The target is the cobalamin-independent methionine synthase MetE C-terminal/archaeal domain-containing protein from Muribaculaceae.

Target sequence: MFDTIGSFAAPQGTSPDKIVKAQIASGLKILTDGHIHRKEWDNSFFKGLTGMEETVIGSGHIYQEYPAMTTLLRLTGRIEATDIHPAIVEFKALRDITPKGYTIKQTMPAPSHFLAKILDDNIWKSIYSNPEELCRDIARAYRKILLGLYSEGCRFVQFDDCTWEPMMYAGGIKSLLQGGTDIERYISLLIDINNDSIDGLPSDMTIAHYVCRGSYDSPRYRRVDYSFIAPRLFAESNADMFYLDLNVDSDNDYSILRYMPDGKKVMLGIVSPFDTPDNPSQFIETNLNEASLYRGSTYPGISFRCGMNNPASLLPSPETQWTKVDRLNSIVTEIFRQHAIVQHNTESHM

Starting minibinder sequence: GKTEEEIENAKEVLQKLKEEKEEILDKGLSEKEFEKAVDEFIEKGYVLMRKNVLDIILPYLFKIGLAKTKEEIDKYVEEALEKYVKSN

Every structure here, like every gain, loss or lack of change, is a computed estimate rather than a measurement.

Round 1 makes the binder mutation D55S, and predicted affinity decreases sharply. The aspartate sits in a loop, resting against target Y259 and forming a hydrogen bond with it. Serine keeps a polar group but is shorter and uncharged, and the variant has no reliable modelled pose. The loss of reach or charge may be more than this particular interface can absorb. The starting design remains the template, the running best on which mutations are made.

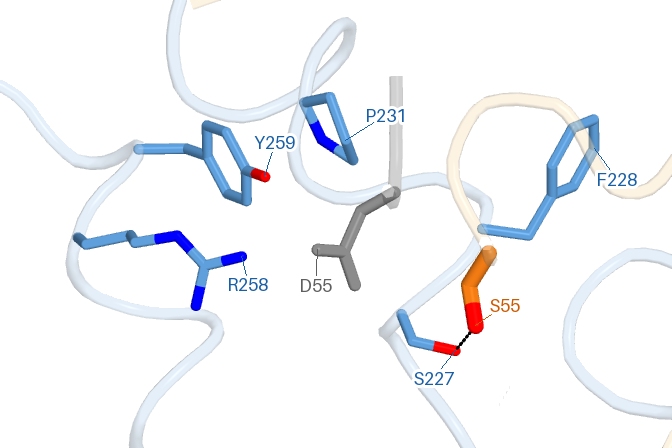
D55S, with the old side chain in gray, the new one in orange and target residues, including R258 and Y259, in blue. In every panel, a dashed line is a polar contact in that particular model; the discussion ignores those that don't recur across predictions.

Round 2 tries F62V, which ranks far worse. From the binder's third helix, the phenylalanine reaches target A170, I173, K174, L177 and F228, a mostly hydrophobic patch. Valine is also nonpolar, but it is probably too small to span that surface, and its branched side chain is less suited to a helix.

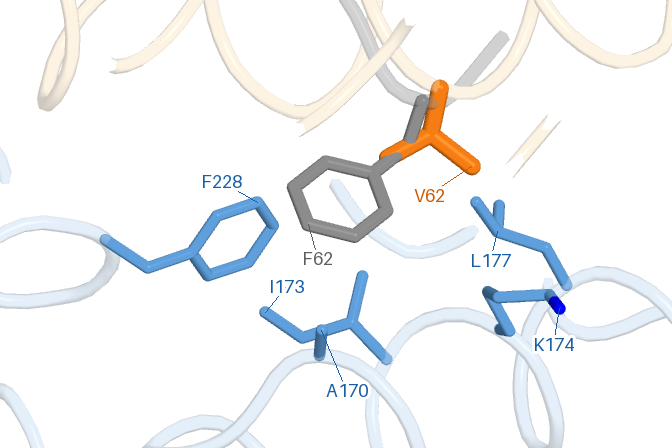
F62V laid onto the earlier pose, beside target A170, I173, K174, L177 and F228.

In round 3, D55S together with P59L brings a predicted gain. Binder P59, in the third helix, touches target E184 and F228; leucine keeps both and extends to L177 and I183. Binder S55 hydrogen-bonds to target R258 and Y259. Elsewhere, binder R50 loses its hydrogen bond to target S255, binder F62 loses contact with target F228, and binder K83 no longer lies near the like charge of target R232.

Since D55S alone is a large predicted loss, the leucine appears to make the difference, plausibly by burying more nonpolar surface. Both mutations enter the template.

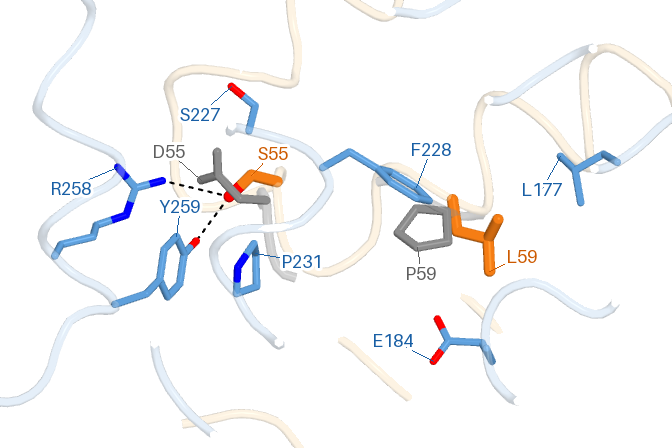
D55S and P59L, with target residues including L177, E184, F228, R258 and Y259.

Round 4 combines I42F and N52S, at a large predicted loss. Both lie in the binder's second helix, where I42 leans on target K174 and N52 makes a backbone hydrogen bond to target R258. A phenyl ring may crowd the lysine, or serine may alter the end of the helix, but the variant cannot be placed with confidence and the two effects cannot be separated.

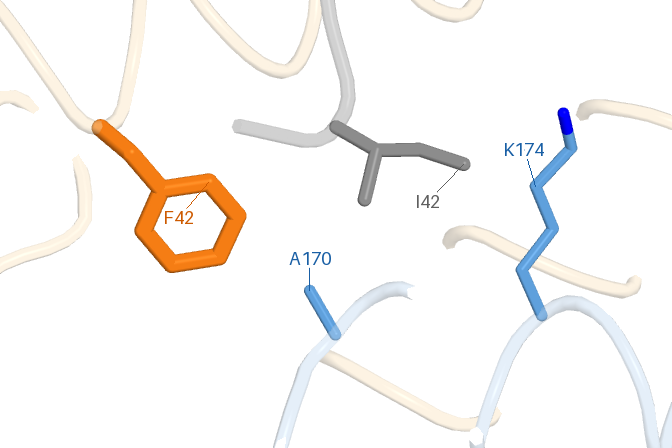
I42F superimposed on the earlier pose, near target A170 and K174.

With L58Y and K83Y in round 5, the design ranks far worse. Binder Y58 meets target S227 and F228, just as the leucine does. In the fourth helix, binder K83 gives up a salt bridge with target E184, and its replacement only grazes target R232. The missing charge pair is a plausible cost, although the bulkier ring at binder position 58 may also fit less well.

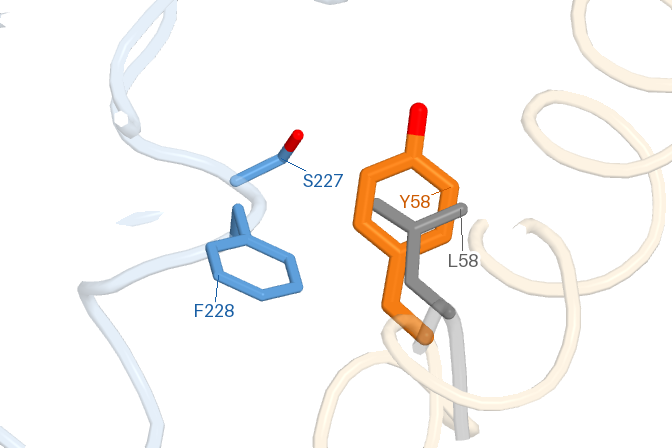
L58Y next to target S227 and F228.

Round 6 introduces Y46Q, and predicted affinity increases. The tyrosine, on the binder's second helix, lies against target A170 and D225 and hydrogen-bonds to the latter, whereas glutamine only brushes them. Binder S55 gains contact with target P231, while binder F62 loses target L177. These contacts do not readily explain the gain; a slimmer, more flexible side chain may let the binder settle better. Q46 joins the template.

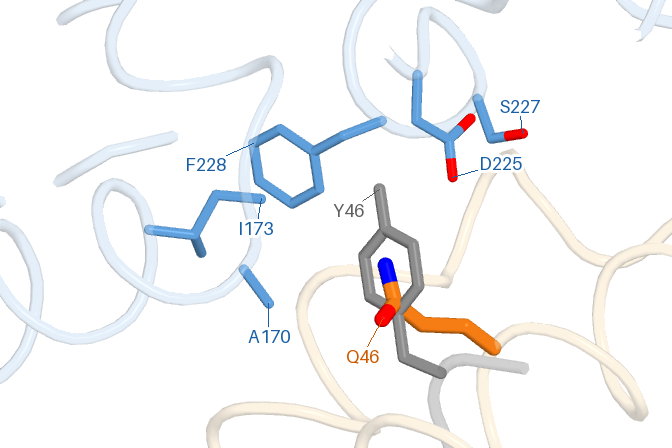
Y46Q among target A170, I173, D225, S227 and F228.

Round 7 pairs Q46Y with F62V, and the predicted loss is large. The pair restores the tyrosine just removed and takes away the ring that covers target A170, I173 and K174. No dependable pose emerges. Each incoming residue has ranked worse in an earlier comparison, so both may contribute.

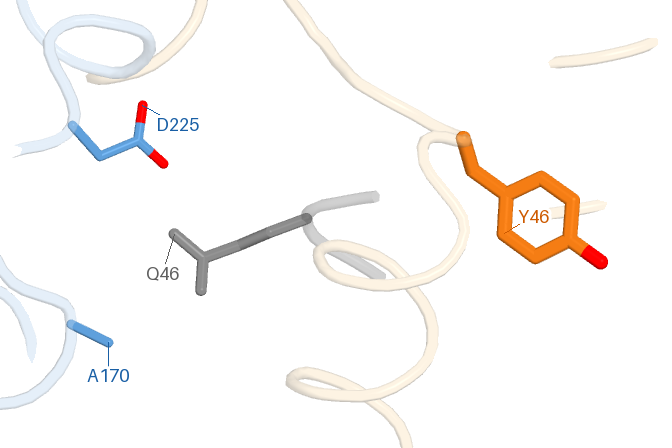
Q46Y laid onto the earlier pose, with target A170 and D225.

F62V alone, in round 8, ranks far below the template and again yields no trustworthy pose. Valine is thus enough to cause a large predicted loss even with binder Q46 in place. Although binder F62 now touches less of the target than at the start, its cover of target A170, I173 and K174 still seems to matter.

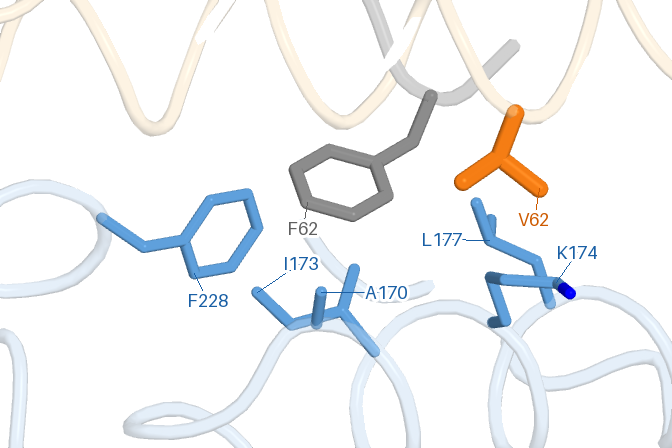
F62V overlaid on the earlier pose, facing target A170, I173, K174, L177 and F228.

In round 9, E12K accompanies F62V, and predicted affinity decreases steeply. Binder E12 lies in the first helix and has no lasting contact with the target. The variant finds no convincing placement, and the missing phenylalanine is sufficient to account for that. Reversing a charge away from the interface offers no rescue.

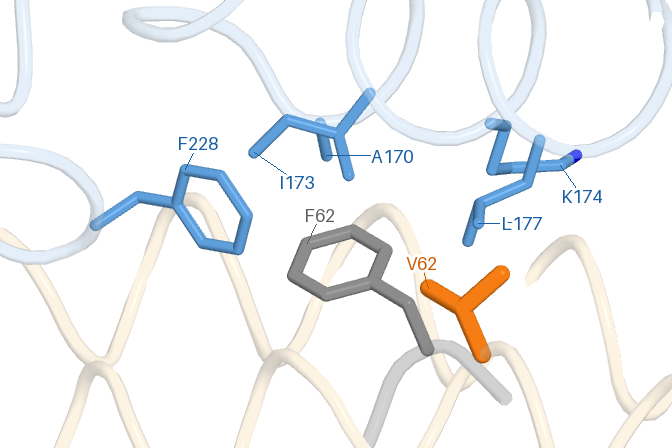
F62V placed on the earlier pose, with target residues including I173, K174 and L177.

Round 10 tests E12K with G65A and leaves the ranking essentially unchanged. Neither binder position engages the target steadily, before or after mutation. Alanine usually suits a helix better than glycine, but this pair shows no net benefit from placing it in the third helix. Neither mutation is kept.

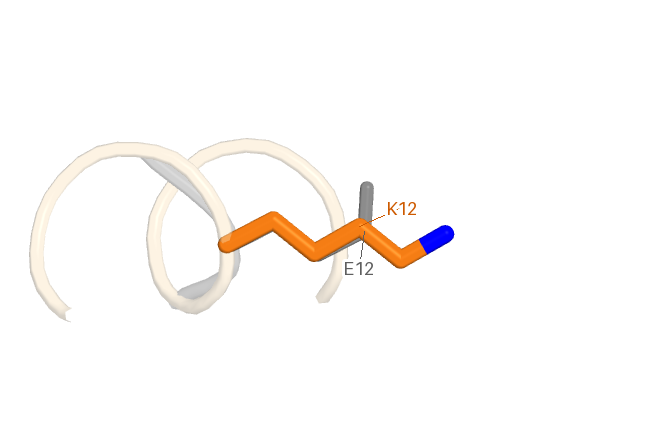
E12K, with no target residue close enough to be drawn.

The reversion S55D in round 11 has little effect on predicted affinity. Both side chains rest against target P231 and Y259, and aspartate adds a salt bridge with target R258 and a hydrogen bond to Y259. The cost of stripping water from a carboxylate may offset these interactions, so extra polar contacts need not improve a design. The template keeps S55.

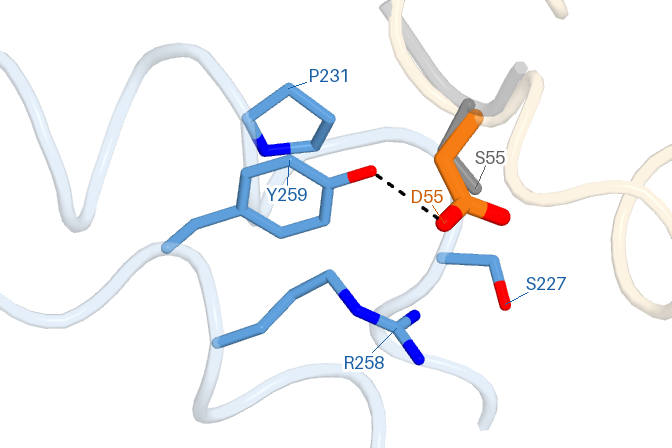
S55D beside target S227, P231, R258 and Y259.

Round 12 brings Q46Y and D74E, which together rank far worse. Binder Q46 only skims target A170 and D225, and binder D74, in the fourth helix, has no stable partner on the target. The variant's pose is uncertain. The returning tyrosine may contribute, given round 6, but the loss cannot be assigned to either mutation.

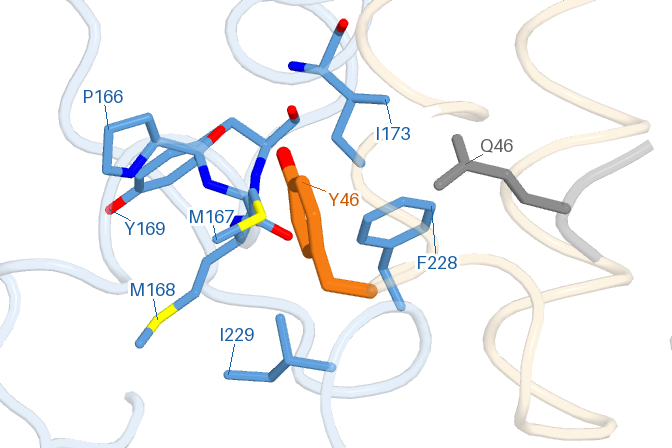
Q46Y laid onto the earlier pose, with target residues including M167, Y169, I173 and F228.

For S55T and L66H in round 13, the result is a large predicted loss. Binder S55 sits against target P231 and Y259, while binder L66, in the third helix, lies along target K174, L177 and Q178. Threonine adds a branch to the loop, and histidine puts a polar ring in place of a nonpolar contact. Either could disturb the fit, and there is no reliable pose to distinguish them.

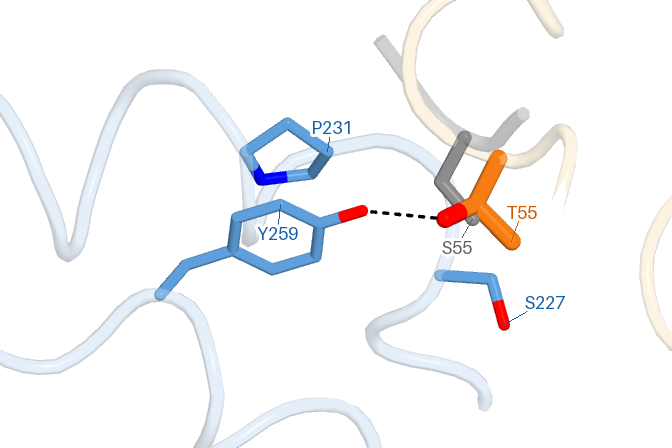
S55T near target S227, P231 and Y259.

Round 14 makes Q15E, and predicted affinity holds about level. Neither glutamine nor glutamate at this site in the binder's first helix keeps contact with the target, so the added charge probably has little bearing on the interface. The template stays as it is.

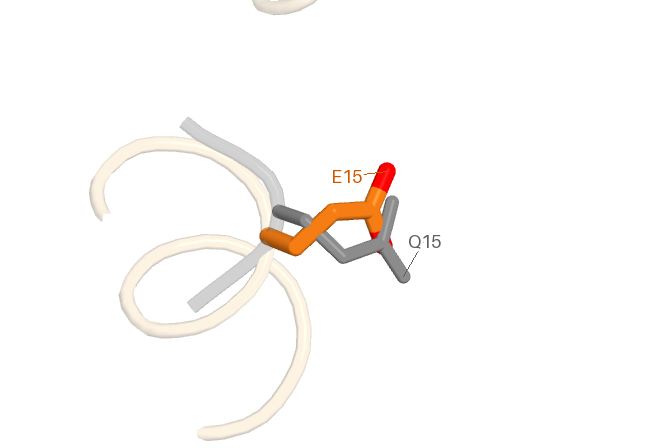
Q15E, with no target residue near enough to appear.

In round 15, D74E by itself decreases predicted affinity greatly. Neither acidic side chain has a steady target contact, yet the pose shifts and binder S55 parts from target P231. Direct contacts do not explain this; the extra methylene may act through the binder's own fold. The result also shows that the loss in round 12 need not come from the tyrosine.

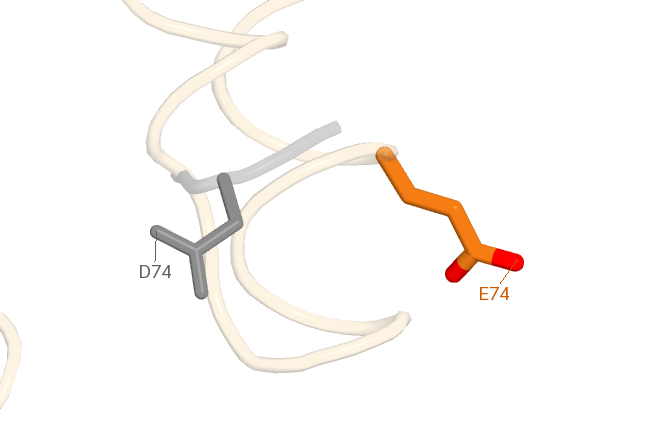
D74E, with the old binder laid onto the new pose and no target residue close enough to be drawn.

Round 16 joins R50Y to L59Q, and the variant ranks far worse. Tyrosine cannot make the salt bridge between binder R50 and target D253. Glutamine brings a polar amide to the site where binder L59 meets target L177, I183, E184 and F228. Both changes are plausible liabilities, but neither is tested alone, and no well-defined complex is predicted.

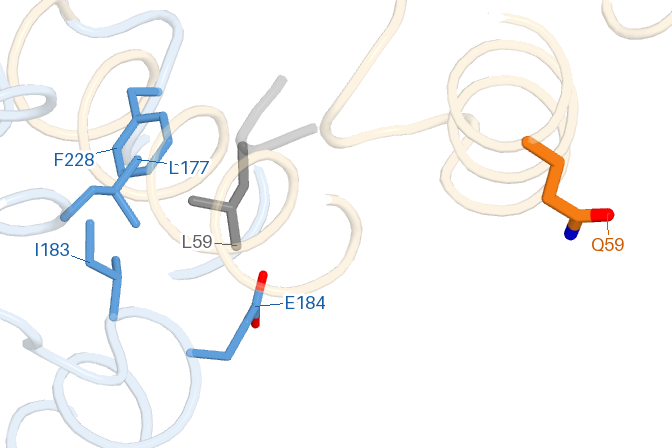
L59Q superimposed on the earlier pose, among target L177, I183, E184 and F228.

The best design is the template from round 6, carrying Y46Q, D55S and P59L. It ranks far better than the start, and its interface is predicted with confidence.

Final sequence: GKTEEEIENAKEVLQKLKEEKEEILDKGLSEKEFEKAVDEFIEKGQVLMRKNVLSIILLYLFKIGLAKTKEEIDKYVEEALEKYVKSN

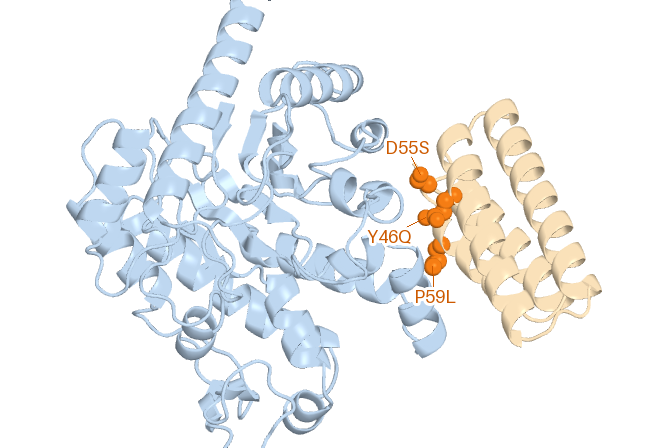
The final complex, with the target in pale blue, the binder in pale orange and the side chains changed by Y46Q, D55S and P59L as orange spheres.

Against this target, the predictions favor a nonpolar face on the binder's third helix. Binder L58 covers target S227 and F228, a leucine at binder position 59 reaches target L177 and I183, the large ring of binder F62 spans target A170, I173 and K174, and binder L66 extends the surface to target Q178. Complementary charges surround this core, with binder D39, R50 and K83 paired to target K174, D253 and E184, respectively, though their separate contributions are untested. Glutamine is preferred to tyrosine at binder position 46. With Q46 and L59 present, either serine or aspartate serves at binder position 55, beside target P231 and Y259.

The predictions argue most directly against shrinking binder F62 to valine, making D55S alone in the starting design, and lengthening binder D74 to glutamate despite its lack of steady target contact. They also disfavor aromatic replacements at binder positions 42, 50, 58 and 83 and polar ones at 59 and 66, with the caution that this evidence comes only from paired mutations.